Engineer: The target is an archaeal DUF1894 domain-containing protein, possibly just one domain of it: MDIRLSRPCIEDPTRYIAECHIGKKVSIEKLCGILRNINAKELKCSINLGVARFELEGRSVMIYQSGRVDIRRIRTTDEASDMMNRIIRLIENAL

The starting design is an 84-residue minibinder: SREARAQRIAEPLLKLVKEVFRTGDPKLKEAVKKYIEEKLVEIKGDNSPAVKAEAEHDVNLLFEVQEPPVSVDVLRNLVAAYLQ

Predicted starting complex, target first:
């Protein structure tokens, strides 16, 4: 799994944004339908922008129609990989 | 083409968005958000409350997705949606 970590700000140097890629495009319309059905926390959707944002296990997750996924508050690539696997299982019907 | 026109409109907007992230200035952020909202309403040609609310929602979310390196593709897609 191709994961890139970037440092979000100086105030928390131990926390990163993990950039991950599903490897295929995502239907934001279907994705947001799934997320609404499970009452995902902090859900915001924009088909126009081609993105959906929600909170999973205390972390902000951004999913793009391109298949890019950004996960905030990640400490290690292992955390990001585990989180990405949970996200893929959650959204598999939108893939 | 609509794609080419969306690209030409998005490029200067991207510079403004990058300046907001570079400076961290909340007054600049608010001014740029309002400018982009008004631009989207203008290019759609419809200033109804529903279109204004949609533009506000999309622009608010735009600034949530742009903190990692800003992508012109995201902005171009947004602009293209309003050129319809």
């Amino acid at each position: 799994m191709d994961i890139r970590l970037s440092r979000p700000c100086i105030e928390d140097p131990t926390r990163y944004i993990a950039e991950c890629h599903i490897g295929k495009k995502v239907s934001i319309e279907k994705l947001c339908g799934i997320l609404r059905n499970i009452n995902a926390k902090e859900l915001k959707c924009s088909i126009n922008l081609g993105v959906a944002r929600f909170e999973l296990e205390g972390r902000s997750v951004m999913i793009y129609q391109s298949g890019r996924v950004d996960i905030r508050r990640i400490r290690t690539t292992d955390e990001a990989s585990d989180m990405m696997n949970r996200i893929i299982r959650l959204i598999e019907n939108a893939l | 083409s609509r794609e080419a026109r969306a690209q030409r409109i998005a490029e200067p907007l991207l510079k403004l968005v990058k300046e907001v992230f570079r400076t961290g200035d909340p007054k600049l952020k608010e001014a740029v958000k309002k400018y982009i909202e008004e631009k989207l309403v203008e290019i759609k040609g419809d200033n109804s409350p529903a279109v204004k609310a949609e533009a506000e929602h999309d622009v608010n979310l735009l600034f949530e997705v742009q903190e990692p390196p800003v992508s012109v593709d995201v902005l171009r897609n947004l602009v293209a949606a309003y050129l319809q």

Where does it sit?

Analyst: On target strands carrying K44, S46, V51, R53, Y64 and R72, and a loop carrying N48 and L49. Every structure and outcome here is a computational prediction, not a measurement.

On binder helix 3, E54 and D58 hydrogen-bond to target N48, L61 lies against target L49 and V51, and E64 pairs with target K44 and R53. The following loop and helix 4 add mostly packing contacts.

Engineer: Does the binder variant E67N/P68E/A81S show enhanced affinity over the start?

Analyst: Yes, predicted affinity is enhanced, and it becomes the working design. Loop position 67 trades a salt bridge with target R72 for packing against target R68. Binder E68 finds no steady partner, and S81 still meets target N48. Binder Q66 now hydrogen-bonds to target R72, and V70 reaches target Y64. The rearranged loop contacts may help, but no substitution can be credited alone.

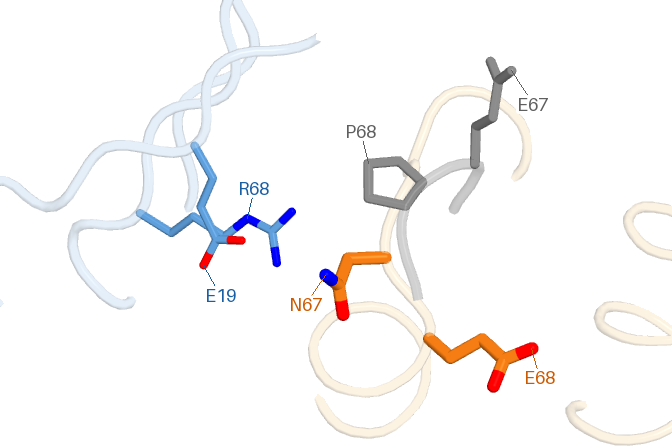
E67N/P68E near target E19 and R68, with the old binder overlaid on the new pose (old side chains gray, new orange, target residues blue). The close-ups each come from a single predicted structure, whose polar contacts are dashed; only those that persist from model to model count as bonds in the text.

Engineer: How does Q66P/V74G alter the interaction?

Analyst: The modelled interaction is diminished, so both are dropped. Proline still rests against target I17 and R72 but cannot make glutamine's hydrogen bond. Glycine in helix 4 gives up most of valine's contact with target L49 and Y64. Their separate effects are unclear.

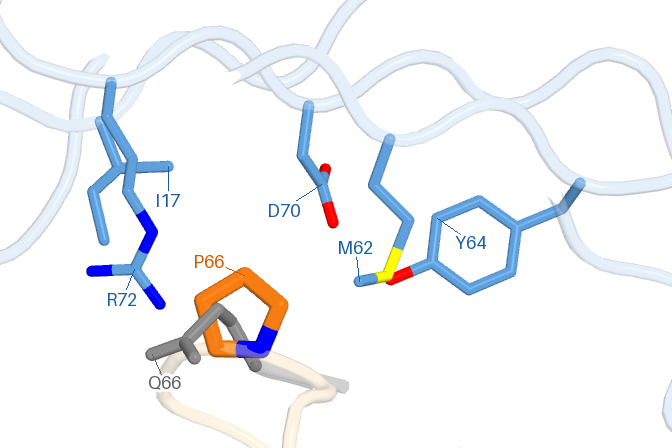
Q66P with target I17, M62, Y64, D70 and R72.

Engineer: Consider D58E/Y82L. Does it raise, lower or preserve binding?

Analyst: It sharply lowers predicted binding and is discarded. Binder D58 hydrogen-bonds to target S46 and N48, and Y82 leans on that same asparagine. Glutamate's extra carbon may spoil this geometry, or the ring may be missed, but the variant cannot be placed reliably enough to tell.

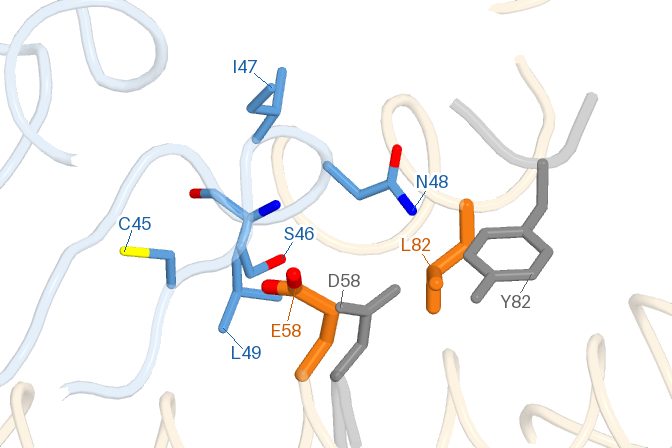
D58E/Y82L overlaid on the earlier pose, beside target C45 through L49.

Engineer: Does binding survive Q66P/N77R intact?

Analyst: Yes, and it is predicted to improve, giving a new working design. On helix 4, N77 only grazes the target, whereas the longer arginine hydrogen-bonds to target Q65. P66 keeps contact with target I17, and binder E68 gains a salt bridge to target R68. Since Q66P also appears in a losing variant, arginine is the likelier contributor, though it is not isolated.

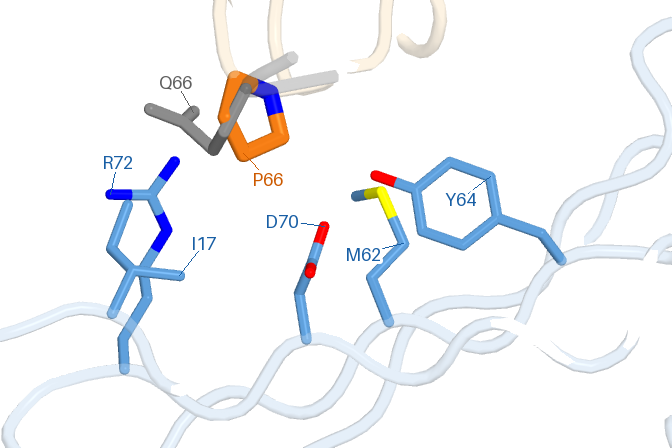
Q66P beside target I17, D70 and R72.

Engineer: Does F21R/K52E/S81A enhance affinity over the working design?

Analyst: No, expected affinity is comparable, and the working design stays. Binder positions 21 and 52 make no lasting target contact, and alanine meets target N48 as serine does. Binder E68 loses its salt bridge without evident cost.

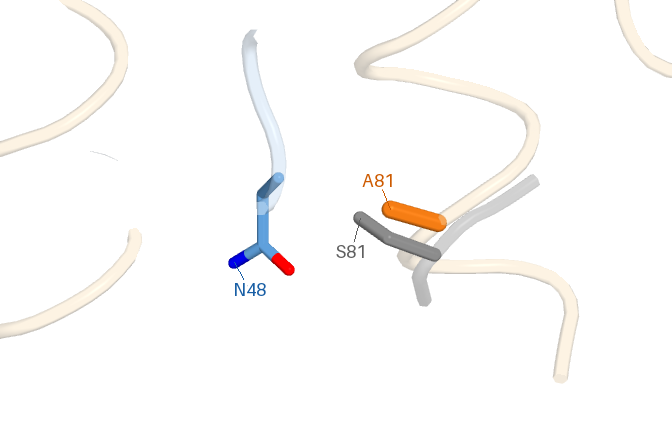
S81A beside target N48.

Engineer: What does E54L/P66E do to the interaction?

Analyst: The computed interaction is greatly diminished, so neither is kept. Leucine cannot reproduce the hydrogen bond from binder E54 to target N48, a plausible cause. E66 gains a salt bridge to target R72, but binder P69 loses contact with target Y64 and R68.

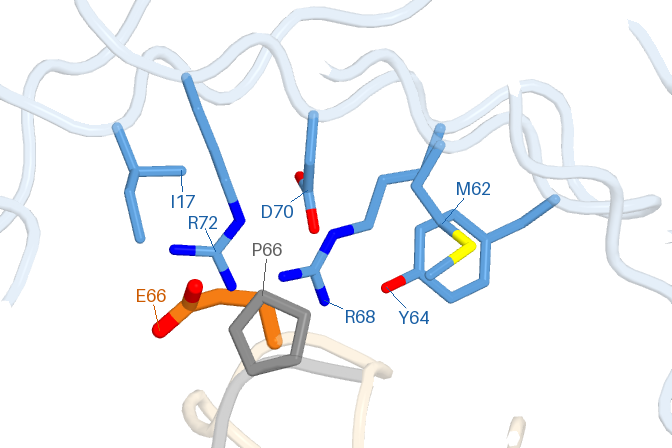
P66E with target I17, Y64, R68 and R72.

Engineer: Take L61F/P66I. Is binding raised, lowered or preserved?

Analyst: Lowered in the prediction, and the pair is dropped. Phenylalanine touches the same target residues as leucine, but binder H57 loses its hydrogen bond to the target C45 backbone, and E64 loses both salt bridges. The bulkier ring may displace helix 3. I66 also gives up proline's contact with target I17.

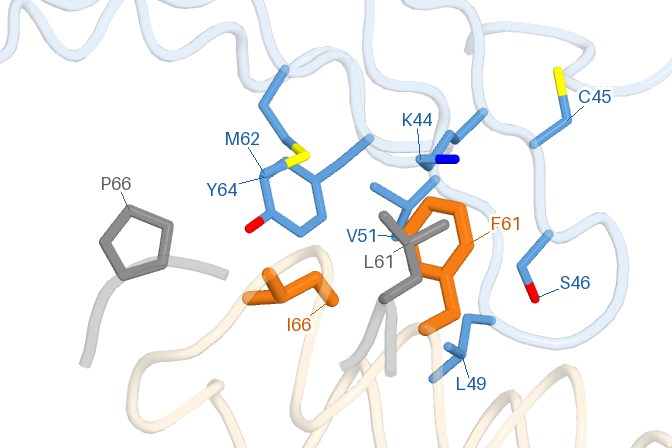
L61F/P66I with target K44, C45, L49, V51 and Y64.

Engineer: Does binding hold up under Y35K/S71L?

Analyst: Yes, predicted binding improves, and this becomes the working design. Neither position, on helices 2 and 4, steadily touches the target before or after, so any effect seems indirect. Binder D58 gains contact with target L49, V70 with target Y64, and E64 a backbone hydrogen bond to target R72, while binder L61 and L62 lose some packing.

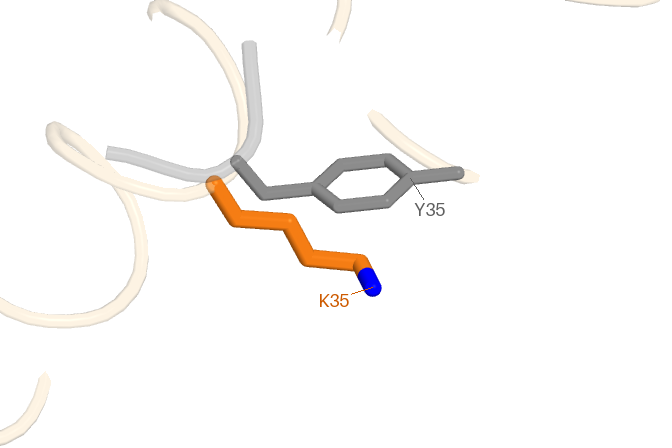
Y35K, with no target residue near enough to draw.

Engineer: Does V65P/S81A show enhanced affinity?

Analyst: No, modelled affinity is diminished, and it is set aside. Valine in the binder loop rests on target Y64, whereas proline only brushes target R72, and neighbouring E64 loses its backbone hydrogen bond. S81A keeps its contact and is tolerated earlier, so proline's constrained backbone is the likelier problem.

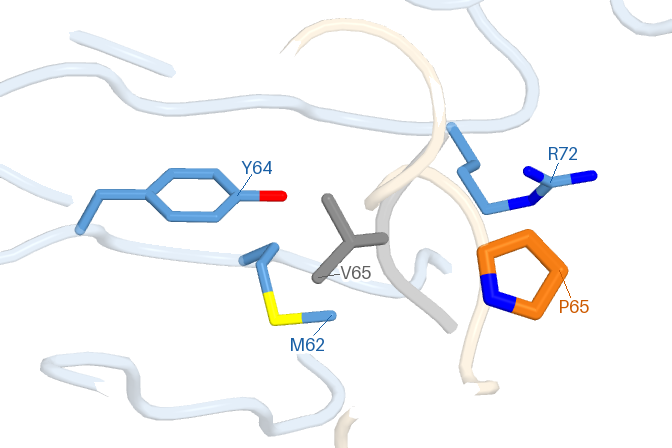
V65P with target M62, Y64 and R72.

Engineer: How does E68K/V74I change the interaction?

Analyst: It leaves the predicted interaction about the same and is not adopted. Binder position 68 hardly reaches the target with either charge, and isoleucine covers target L49 and Y64 much as valine does.

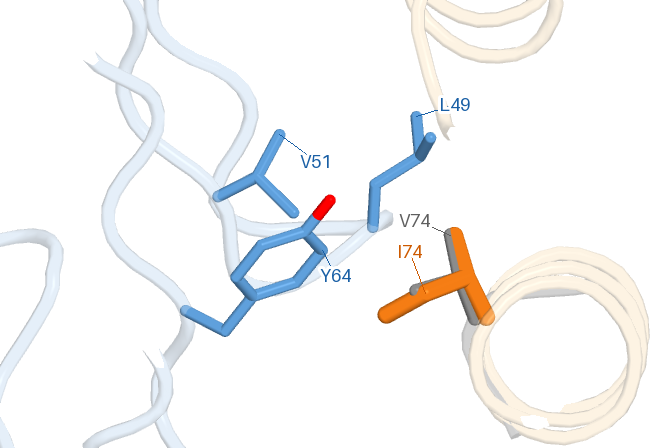
V74I with target L49, V51 and Y64.

Engineer: Consider E54R/N60W/E64D. Does binding rise, fall or hold?

Analyst: It is predicted to fall, so these helix 3 substitutions are dropped. W60 adds contact with target K44, and D64 pairs with target K44 and R53. However, R54 loses the hydrogen bond to target N48, and binder L61 slips off target V51. Those losses may outweigh the gains.

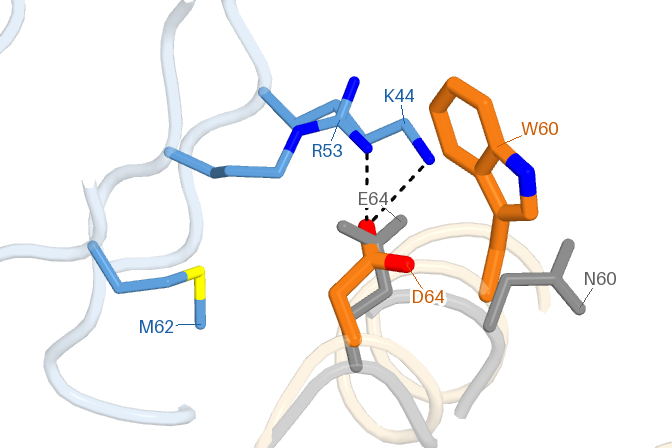
N60W/E64D with target K44, R53 and M62.

Engineer: Does binding survive L61A/L78I?

Analyst: No, computed binding weakens severely, and both leucines stay. Binder L61 covers target K44, L49 and V51, while L78 covers target N48 and L49. Alanine probably leaves a gap, and isoleucine branches differently, but there is no trustworthy pose to confirm either explanation.

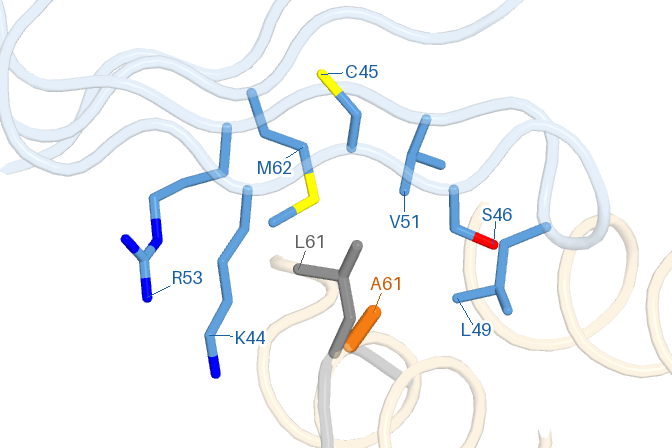
L61A overlaid on the earlier pose, near target K44, L49 and V51.

Engineer: Is affinity enhanced with K35D/V65I?

Analyst: No, it is predicted to be comparable, so nothing carries forward. Binder position 35 remains off the interface despite the charge reversal. Isoleucine, branched and nonpolar like valine, keeps the contact with target Y64.

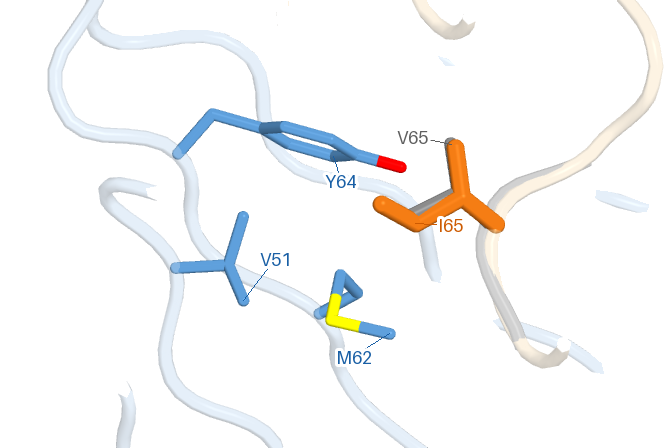
V65I with target V51, M62 and Y64.

Engineer: How does V65I/S81A affect the interaction?

Analyst: The modelled interaction is essentially unaltered, and the working design stands. The new side chains retain their contacts with target Y64 and N48. Binder R77 loses its hydrogen bond to target Q65, suggesting that bond is dispensable here.

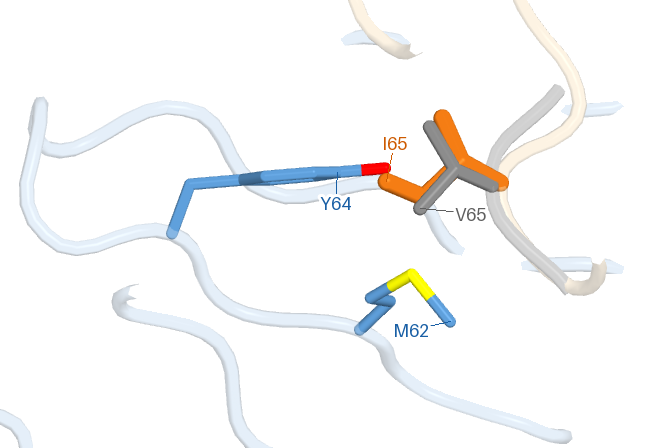
V65I beside target M62 and Y64.

Engineer: Does I43L/V74G raise, lower or preserve binding?

Analyst: It preserves expected binding but is not retained. Position 43, on binder helix 2, has no steady target contact. Glycine again sheds packing against target L49 and Y64, while binder L62 gains contact with target L49 and S81 hydrogen-bonds to target N48. These may compensate, so the need for valine seems to depend on context.

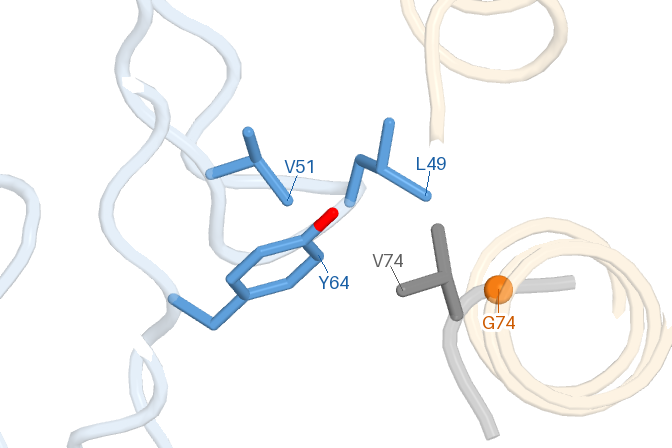
V74G with target L49, V51 and Y64.

Engineer: Does binding come through P66K/E68Y intact?

Analyst: No, it weakens in the prediction, and the variant is dropped. Both original loop residues only skim the target. Lysine brings a positive charge near target R72, probably causing repulsion, and binder E64 loses its backbone hydrogen bond there. Tyrosine finds no stable partner.

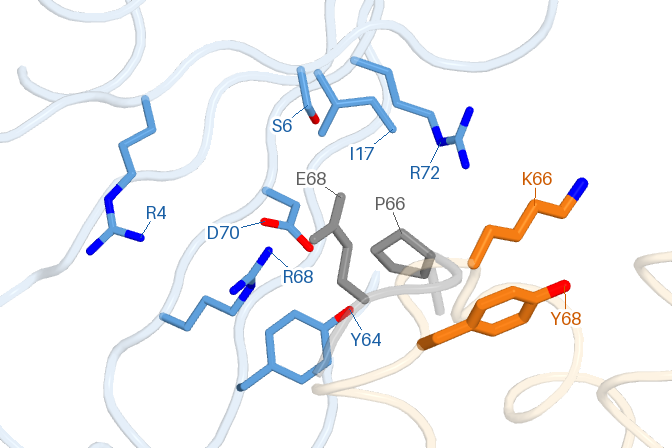
P66K/E68Y with target R4, S6, R68 and R72.

Engineer: Does E54Q/V70L show enhanced affinity?

Analyst: No, predicted affinity is diminished, so neither is kept. Leucine preserves valine's contacts with target Y64 and R68. Glutamine, though close to glutamate in size, loses the hydrogen bond to target N48, suggesting that a charged acceptor suits this spot.

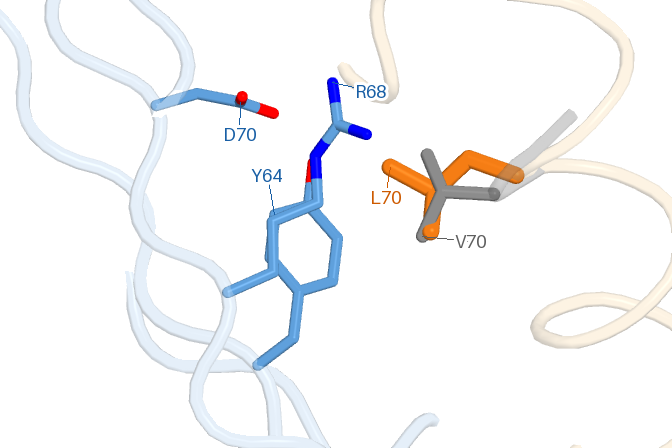
V70L with target Y64, R68 and D70.

Engineer: Which design is best overall?

Analyst: The one carrying Y35K/Q66P/E67N/P68E/S71L/N77R/A81S, which has a confidently modelled interface and is predicted to bind far better than the start: SREARAQRIAEPLLKLVKEVFRTGDPKLKEAVKKKIEEKLVEIKGDNSPAVKAEAEHDVNLLFEVPNEPVLVDVLRRLVASYLQ

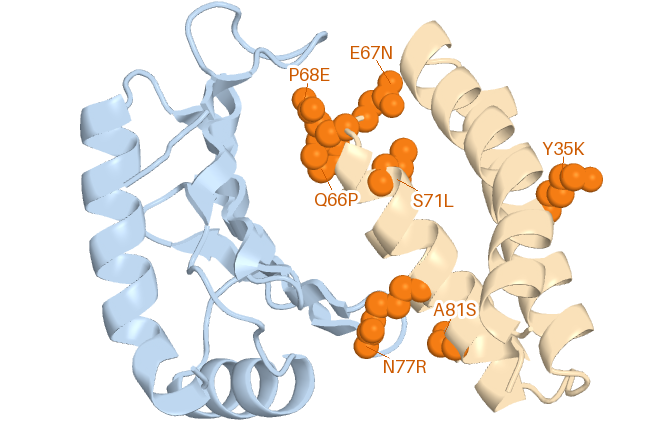
The final complex, with the target pale blue, the binder pale orange and side chains changed from the start as orange spheres.

Engineer: What does this target want from a binder?

Analyst: The predictions favor hydrogen-bond acceptors facing target S46 and N48, with nonpolar packing over target L49, V51 and Y64. Binder helix 3 appears central, with glutamate at 54, aspartate at 58 and leucine at 61, supported by H57 and an acid at 64 facing target R53. Binder position 65 suits valine or isoleucine. On helix 4, V70 meets target Y64, while R77, L78 and Y82 surround the target's N48 loop, and position 81 accepts serine or alanine.

In the binder, the predictions discourage replacing E54, lengthening D58, enlarging or shrinking L61, proline at 65, and a positive charge at 66. Each of these comes paired with other substitutions, so the preferences remain inferences.